Client: The target is a HEPN domain-containing protein from Alphaproteobacteria: MSDPTTPYGTAKGYVQSALLLMTNPDRFQAETDASFYLSFHMLIGFATELYLKSYLMHVGYQERELRASGVRHNLNSLLAMAEAKGLSDRGAAVLVDLLGEHHQSFEFRYMKEGARYPAMNLRRVFEALSSLNRVVDEAVGASASRGKQPGDGWDFPDDFRQKWR

My starting design is an 86-residue minibinder: DDDDDDELFFEVTKEKFQKDLPLMLKILEQAFEFMLKNAEDMSDKQREQMQEMIEQLEEMIEDMKKNGPDPKDLEEVMRMIAELPN

This is the structural model for those sequences.
């Protein structure tokens, strides 16, 4: 019933959406970027949560344990639980430090007038996401089950990759 | 790497948010359409849910063209995305 590759795939999809959102050349028309940055942080917050839950299901946690109060959306708790079960990834720590407080409080979801949120250079955020994606992919065997190498990354239109450099 | 890019901030105000909301939603819709075209990993159920979300985004964009953007429109989209089955 519980398949760790399901939350992995959903997490990868959230990251794919976040990457396409921030790397689309038309974003250069944006005046303030506020709606882009808020959306980006919400998407990668859910992705990070789902990556950690994917790992935890793989090492034996039940879905009901992951829905428990104090765990469900608590990136710090999820990371600590995963580390206790052998997860070792600097990218996960970077993401949880960036996102955890505001993800747990749903502040990325609700617009609060005048709020300021921490951010990080987008390249470094995606490097952290790539690291976490690879570690979880290797653990749960998602790419291997399709005959692929772990950490294939995400798809981009050709123009988007050029801007990433 | 740049050594002085430790921590940055972004600010959200109604004015700043509203400026780019229609553009952001159009780009998000394009992102979901790209994913549907290229997603080998997506189940039939997930594909249907993504298609429904694209349709909802199109309706929101049409409403904004008539009535102007509202910060609650993004909150509605974010709530939709946050409530998709995992």
């Amino acid at each position: 019933m519980s398949d760790p590759t399901t939350p992995y795939g959903t997490a990868k999809g959230y990251v794919q959406s976040a990457l396409l959102l921030m790397t689309n050349p038309d974003r250069f028309q944006a005046e303030t970027d506020a709606s882009f940055y808020l959306s980006f942080h919400m998407l990668i917050g859910f992705a990070t949560e789902l990556y950690l839950k994917s790992y935890l299901m793989h090492v034996g946690y039940q879905e009901r344990e992951l829905r428990a109060s104090g765990v469900r959306h608590n990136l710090n708790s999820l990371l600590a639980m995963a580390e206790a079960k052998g997860l070792s990834d600097r990218g996960a720590a970077v993401l949880v430090d960036l996102l955890g407080e505001h993800h747990q409080s749903f502040e990325f979801r609700y617009m609060k007038e005048g709020a300021r949120y921490p951010a990080m250079n987008l390249r470094r955020v995606f490097e952290a996401l790539s690291s976490l994606n690879r570690v979880v992919d290797e653990a749960v065997g998602a790419s291997a089950s399709r005959g692929k190498q772990p950490g294939d990354g995400w798809d981009f239109p050709d123009d988007f990759r050029q801007k990433w450099r | 790497d740049d050594d002085d890019d430790d921590e940055l901030f972004f600010e959200v105000t109604k004015e700043k948010f509203q400026k780019d909301l229609p553009l952001m939603l159009k780009i998000l819709e394009q992102a979901f359409e790209f994913m549907l075209k290229n997603a080998e990993d997506m189940s039939d159920k997930q594909r249907e849910q993504m298609q429904e979300m694209i349709e909802q985004l199109e309706e929101m964009i049409e409403d904004m063209k008539k009535n102007g953007p509202d910060p609650k429109d993004l909150e509605e989209v974010m709530r939709m995305i946050a409530e998709l089955p995992n």

How does it sit?

Consultant: Its short strand pairs with the target's strand around Tyr117. Its first helix lies across target Leu20, Leu21 and Phe36, and its third meets target Met42, Phe46 and Arg109. All structures and outcomes here are computed, and none has been checked by experiment.

Client: Binder Phe10, in the strand, packs against target Tyr37, Leu38, His41 and Tyr117. Any predicted binding penalty from F10L?

Consultant: None, and no bonus either, so Phe10 stays. Leucine touches target Tyr37, Trp164 and Arg165 and keeps the backbone hydrogen bond to Tyr117, which may matter more than the ring.

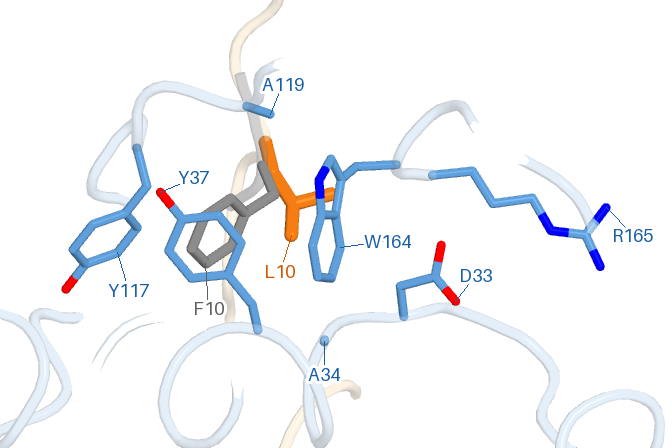
F10L near target Tyr37 and Tyr117, with the old side chain gray, the new one orange and target residues blue. In every panel, a dashed line is a polar contact in that particular model; a bond that most other predictions lack is treated as absent in the text.

Client: Binder Glu11 touches target Arg116, and Met35 lies on target Gly13, Gln16 and Ser17. E11T/M35N: keep or toss?

Consultant: Either; predicted binding barely moves, so we leave them out. Thr11 touches target Gly114 and Asn35 only Gln16, suggesting neither long side chain is essential.

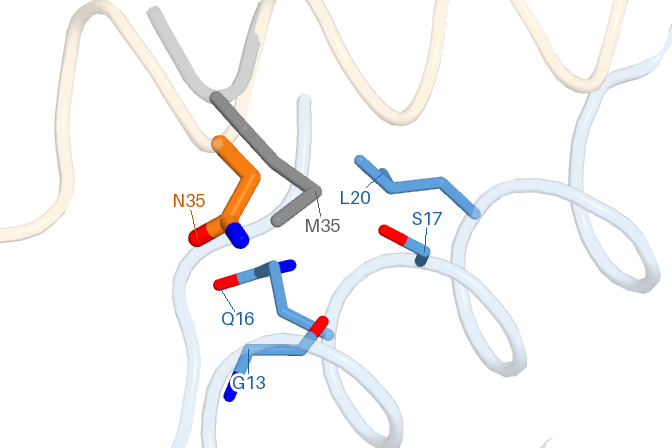
M35N beside target Gly13, Gln16 and Ser17.

Client: Binder Asp20 hydrogen-bonds to target Glu31 and Thr32, while Arg79 sits against the like-charged target Arg109. Does D20K/R79F improve binding?

Consultant: No, the prediction is far worse, and the binder has no reliable placement. A long, positive lysine may disrupt the hydrogen bonds of that target loop, but Phe79 could also be responsible.

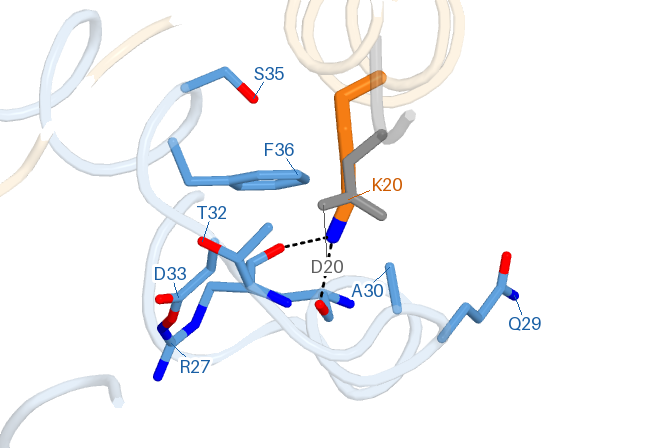
D20K near target Ala30, Thr32 and Ser35.

Client: Binder Asp1 has no steady partner, Lys14 touches target Met111 and Glu113, Phe34 rests on target Leu20, and Arg79 meets target Arg109. Does D1S/K14S/F34H/R79A retain, exceed or fall short of the working design's binding?

Consultant: It falls short in the prediction. Ser1 stays free and His34 still meets target Leu20. Ser14 keeps its backbone bond but loses target Met111, and Ala79 only grazes Arg109. Lost packing may be the cost.

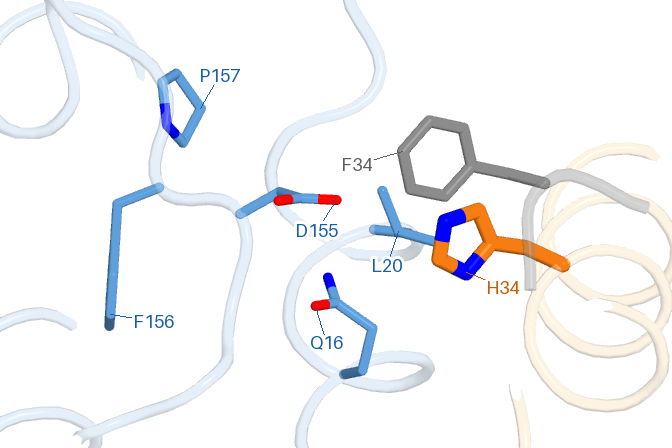
F34H beside target Gln16 and Leu20.

Client: Any penalty from F34H alone, replacing that first-helix ring on target Leu20?

Consultant: None; it's a predicted bonus, and this becomes the working design. Histidine touches the same leucine, so the contacts don't readily explain the gain. The previous loss probably involves the accompanying changes.

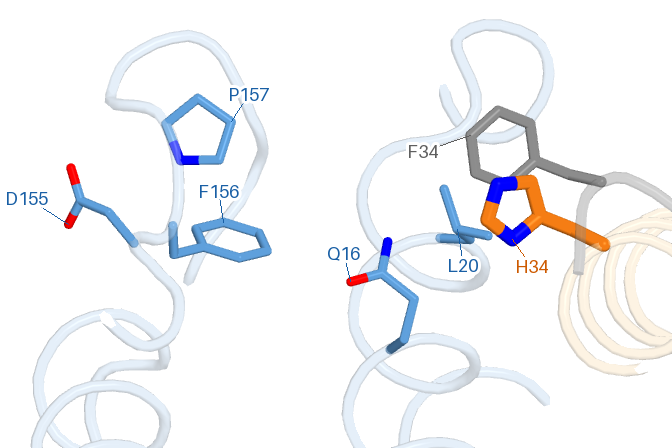
F34H with target Leu20 and Gln16.

Client: In the binder's third helix, Glu75 now has no steady contact and Ala82 touches target Phe46. E75Q/A82E: keep or toss?

Consultant: Keep; modelled binding improves, and both go forward. Gln75 also lacks a steady partner, while Glu82 just brushes target Met42, Phe46 and Phe106. Such light contacts don't explain the gain or show which change earns it.

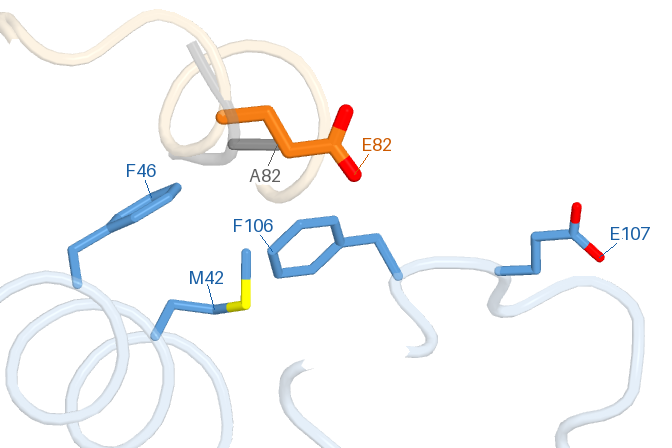
A82E near target Met42, Phe46 and Phe106.

Client: Binder Val12 packs against target Tyr37, Met111 and Tyr117, and Leu74 against Met111. Does V12F/L74Y improve binding?

Consultant: No, it's predicted to be roughly neutral, so the working design stands. Phe12 reaches target Ala34, Leu38 and Lys112, and Tyr74 hydrogen-bonds to the backbone of target Leu38 and Phe108. Binder Met78 and Ile81 lose some packing, perhaps offsetting that.

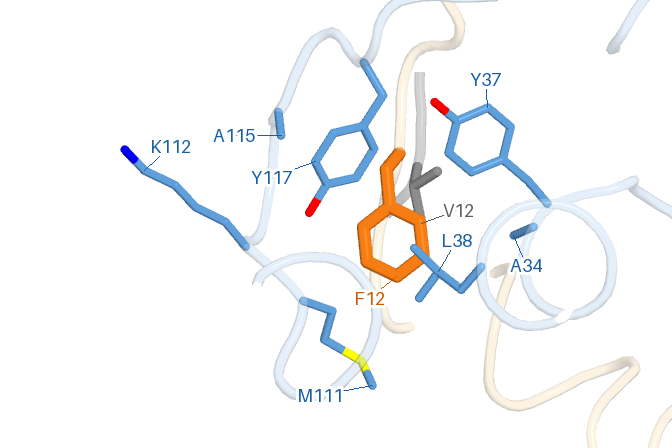
V12F among target Leu38, Met111 and Tyr117.

Client: Binder Ile81 packs against target Ser39, Met42 and Phe46. Does I81V retain, exceed or fall short of the working design's binding?

Consultant: It's predicted to fall short. Valine reaches only Phe46. It is one carbon smaller, and probably leaves this largely hydrophobic patch underfilled.

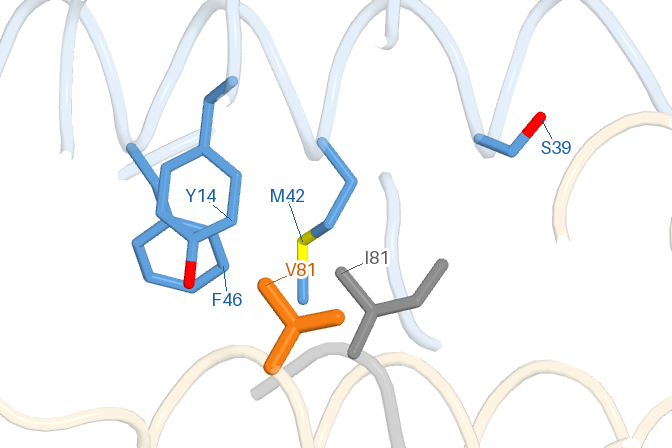
I81V facing target Ser39, Met42 and Phe46.

Client: Binder Glu40, in a loop, forms a salt bridge with target Lys148, and Met78 lies on target Leu38, Met42 and Phe108. Any penalty from E40D/M78Y?

Consultant: Yes, a predicted penalty. The shorter Asp40 loses the bridge, while Tyr78 trades target Leu38 for Phe46, Phe106 and Arg109. The lost bridge or the ring's fit could be at fault.

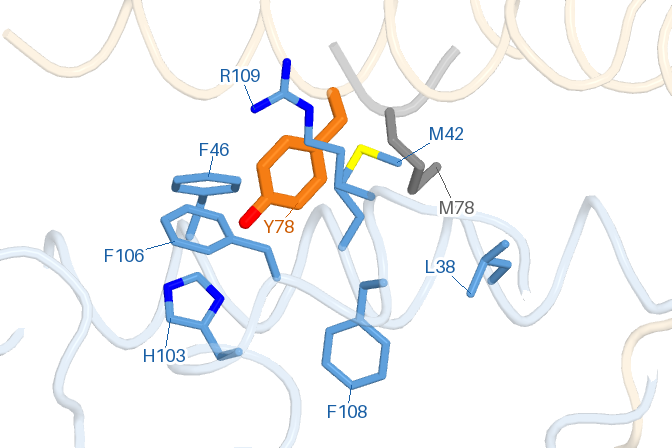
M78Y among target Met42, Phe46, Phe106 and Phe108.

Client: Binder Leu8 backbone-bonds to target Ala119, and Ile27 touches target Leu21, Asn24, Asp26 and Phe36. Binder Met78 and Glu82 both meet target Met42. L8F/I27T/M78A/E82I: keep or toss?

Consultant: Toss; computed binding is much worse. Phe8 adds packing on target Tyr37 and Met120, and Ile82 touches Phe46 and Arg109. But Ala78 loses target Leu38 and Phe108, and Thr27 puts a hydroxyl by Leu21 and Phe36. Thinner hydrophobic cover is a plausible cause.

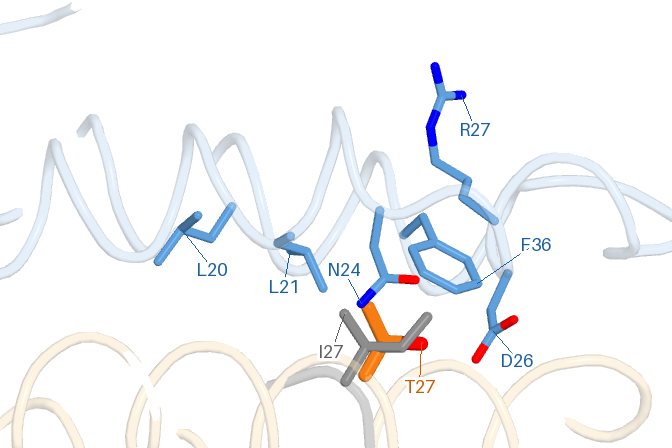
I27T near target Leu21, Asn24 and Phe36.

Client: Binder Glu11 now touches target Gly114, and the binder's own Met42, in a loop, has no steady contact. Does E11R/M42L improve binding?

Consultant: No, the prediction is about level, so neither is adopted. Arg11 hydrogen-bonds to the backbone of target Gly114 but lies near the positive Arg116, and these effects may cancel. Leu42 merely grazes target Thr10.

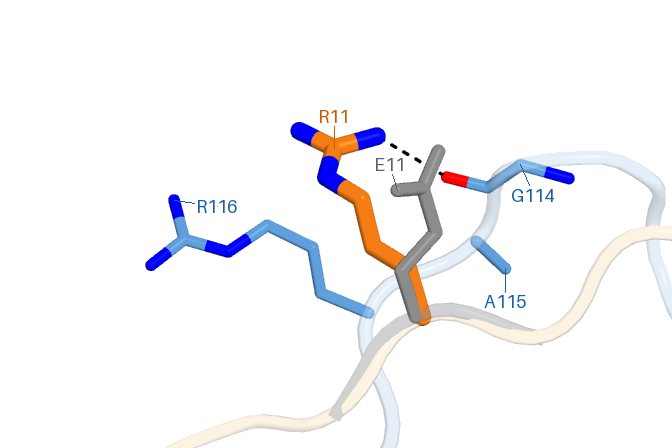
E11R beside target Gly114 and Arg116.

Client: Binder Val12 and Leu74 touch target Met111, Asp20 hydrogen-bonds to target Glu31 and Ser35, and Met78 touches target Leu38, Met42 and Phe108. Does V12F/D20S/L74Y/M78Y retain, exceed or fall short of the working design's binding?

Consultant: It exceeds it in the prediction, and all four go forward. Phe12 adds target Leu38, and the small Ser20 hydrogen-bonds to both the side chain and backbone of target Ser35. Tyr74 bonds to the backbone of target Leu38 and Phe108, while Tyr78 packs among Phe46, Phe106 and Phe108. V12F/L74Y alone is neutral, so the gain seems to need Ser20, Tyr78 or both, possibly in cooperation with that pair.

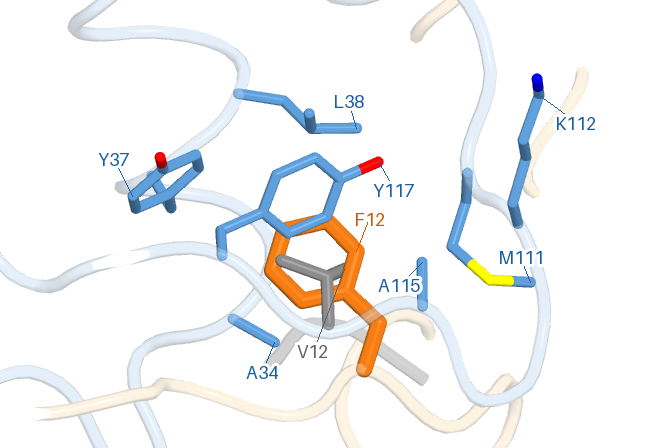
V12F among target Tyr37, Leu38, Met111 and Tyr117.

Client: Binder Glu11 touches target Gly114 and Arg116, and Pro85, near the chain's end, has no steady partner. Any penalty from E11R/P85A?

Consultant: None predicted, and no bonus, so we leave them out. Arg11 skims target Ala115 and Arg116, and Ala85 settles on target Phe46 and Leu50. That small contact apparently adds little.

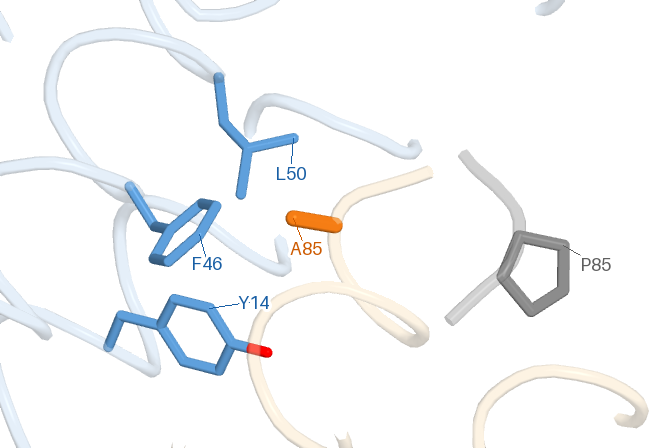
P85A near target Phe46 and Leu50, with the old binder laid onto the new pose.

Client: Binder Leu8 backbone-bonds to target Ala119, and Phe10 packs against target Tyr37, Trp164 and Arg165. Binder Lys16 touches target Thr32, and Ile27 target Leu21, Asn24 and Phe36. L8D/F10W/K16N/I27T: keep or toss?

Consultant: Toss; modelled binding worsens. Asp8 and Asn16 keep their partners, Trp10 shifts onto target Ala34, Leu38 and Tyr117, and Thr27 gains a hydrogen bond to target Asn24. Both mutants containing I27T lose ground, hinting that the site prefers a hydrophobic residue, though neither isolates it.

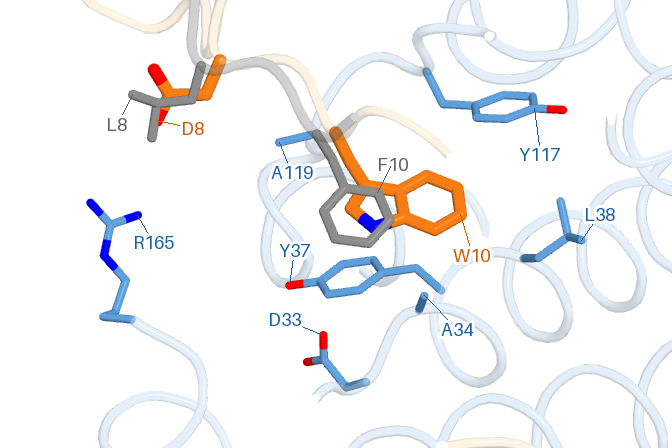
F10W and L8D near target Tyr37, Tyr117 and Ala119.

Client: Binder Phe17 packs against target Ser35, Leu38 and Met111, and Met35 against target Thr10, Gly13 and Tyr14. Binder Asp41 pairs with target Arg146, and Tyr78 lies among the target's phenylalanines. Does F17D/M35H/D41E/Y78E improve binding?

Consultant: No, it makes predicted binding far worse. Glu41 keeps its salt bridge, and His35 loses target Thr10. Asp17 gives up its packing for a hydrogen bond to target Thr32, and Glu78 pairs with target Arg109 but loses Phe106 and Phe108. Replacing rings with charges on hydrophobic surfaces probably costs more than those polar bonds repay.

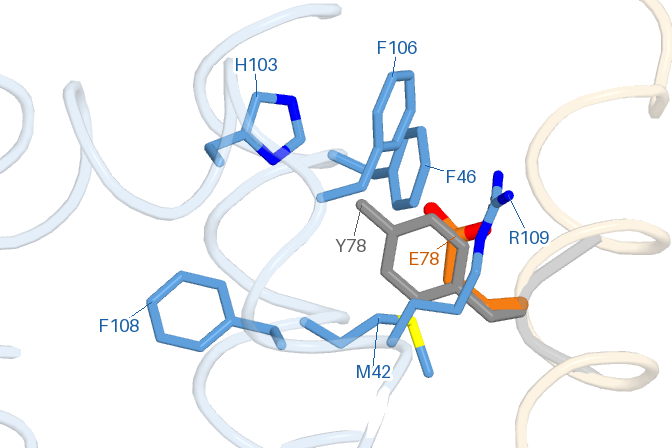
Y78E among target Phe46, Phe106, Phe108 and Arg109.

Client: Binder Glu40 now forms salt bridges with target Arg146 and Lys148. Does E40D alone retain, exceed or fall short of the working design's binding?

Consultant: It's predicted to retain it, and Glu40 stays. Aspartate keeps both bridges here, unlike in E40D/M78Y, so whether the shorter acid reaches seems to depend on the surrounding design.

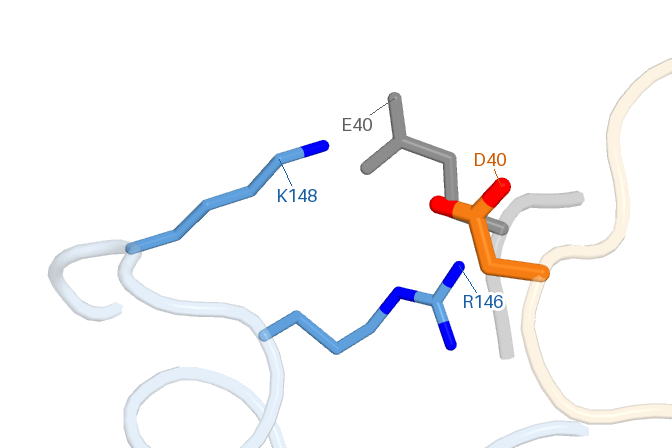
E40D beside target Arg146 and Lys148.

Client: Binder Met24 and Ile27 both cover target Leu21 and Phe36. Binder Gln30 brushes target Asn24, and Val77 brushes target Met42. Any penalty from M24V/I27D/Q30S/V77Y?

Consultant: Yes, a large predicted one. Val24 loses target Leu21 and Ser39. Asp27 hydrogen-bonds to target Asn24 but leaves Leu21 and Phe36 and sits near the like-charged Asp26. Ser30 loses contact, while Tyr77 meets target Leu38 and Ser39. Uncovering the hydrophobic patch and adding repulsion are likely causes, though the changes can't be separated.

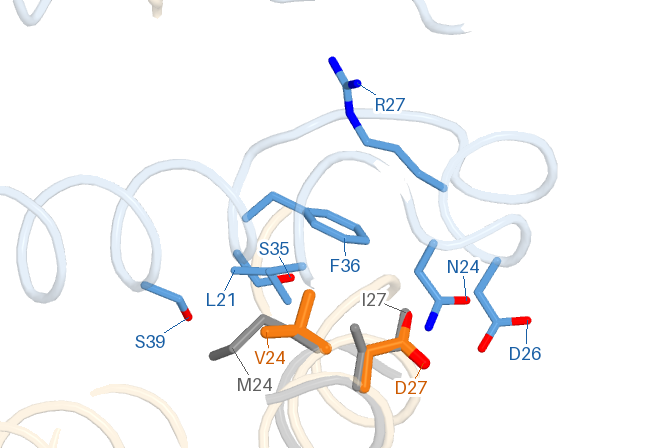
I27D and M24V near target Leu21, Asp26 and Phe36.

Client: Which design comes out best overall?

Consultant: The one carrying V12F/D20S/F34H/L74Y/E75Q/M78Y/A82E, with a confidently modelled interface and predicted binding far better than the start: DDDDDDELFFEFTKEKFQKSLPLMLKILEQAFEHMLKNAEDMSDKQREQMQEMIEQLEEMIEDMKKNGPDPKDYQEVYRMIEELPN

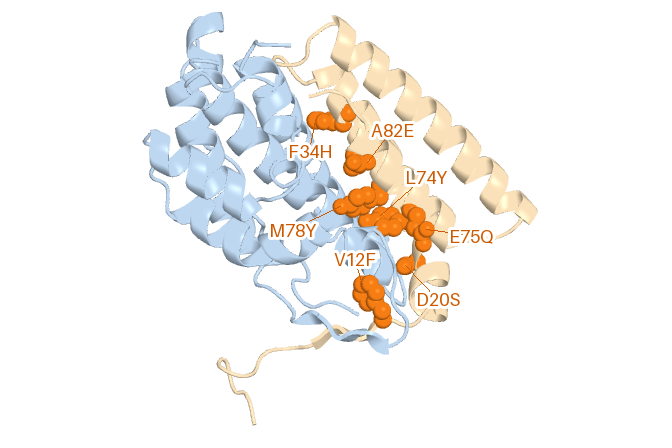
The final complex, target pale blue and binder pale orange, with side chains that differ from the start as orange spheres.

Client: So what does this target want from a binder?

Consultant: The predictions favor a strand around binder positions 8 to 12 whose backbone pairs with the target from Gly114 to Ala119, with hydrophobic side chains at 10 and 12.

On the binder's first helix, they favor Phe17 against target Leu38 and Met111, and Met24 and Ile27 over target Leu21 and Phe36. A small hydrogen-bonding residue appears to suit position 20, histidine beats phenylalanine at 34, and acids at 40 and 41 complement target Arg146 and Lys148.

On the third helix, they favor Tyr74 and Tyr78 as part of the combination with Phe12 and Ser20, along with the Gln75 and Glu82 pair and Ile81 against target Met42 and Phe46.

They argue against shrinking Ile81. Less certainly, since these changes come in groups, avoid charges at binder positions 17, 27 and 78, lysine at 20, and smaller side chains at 24, 27 and 78.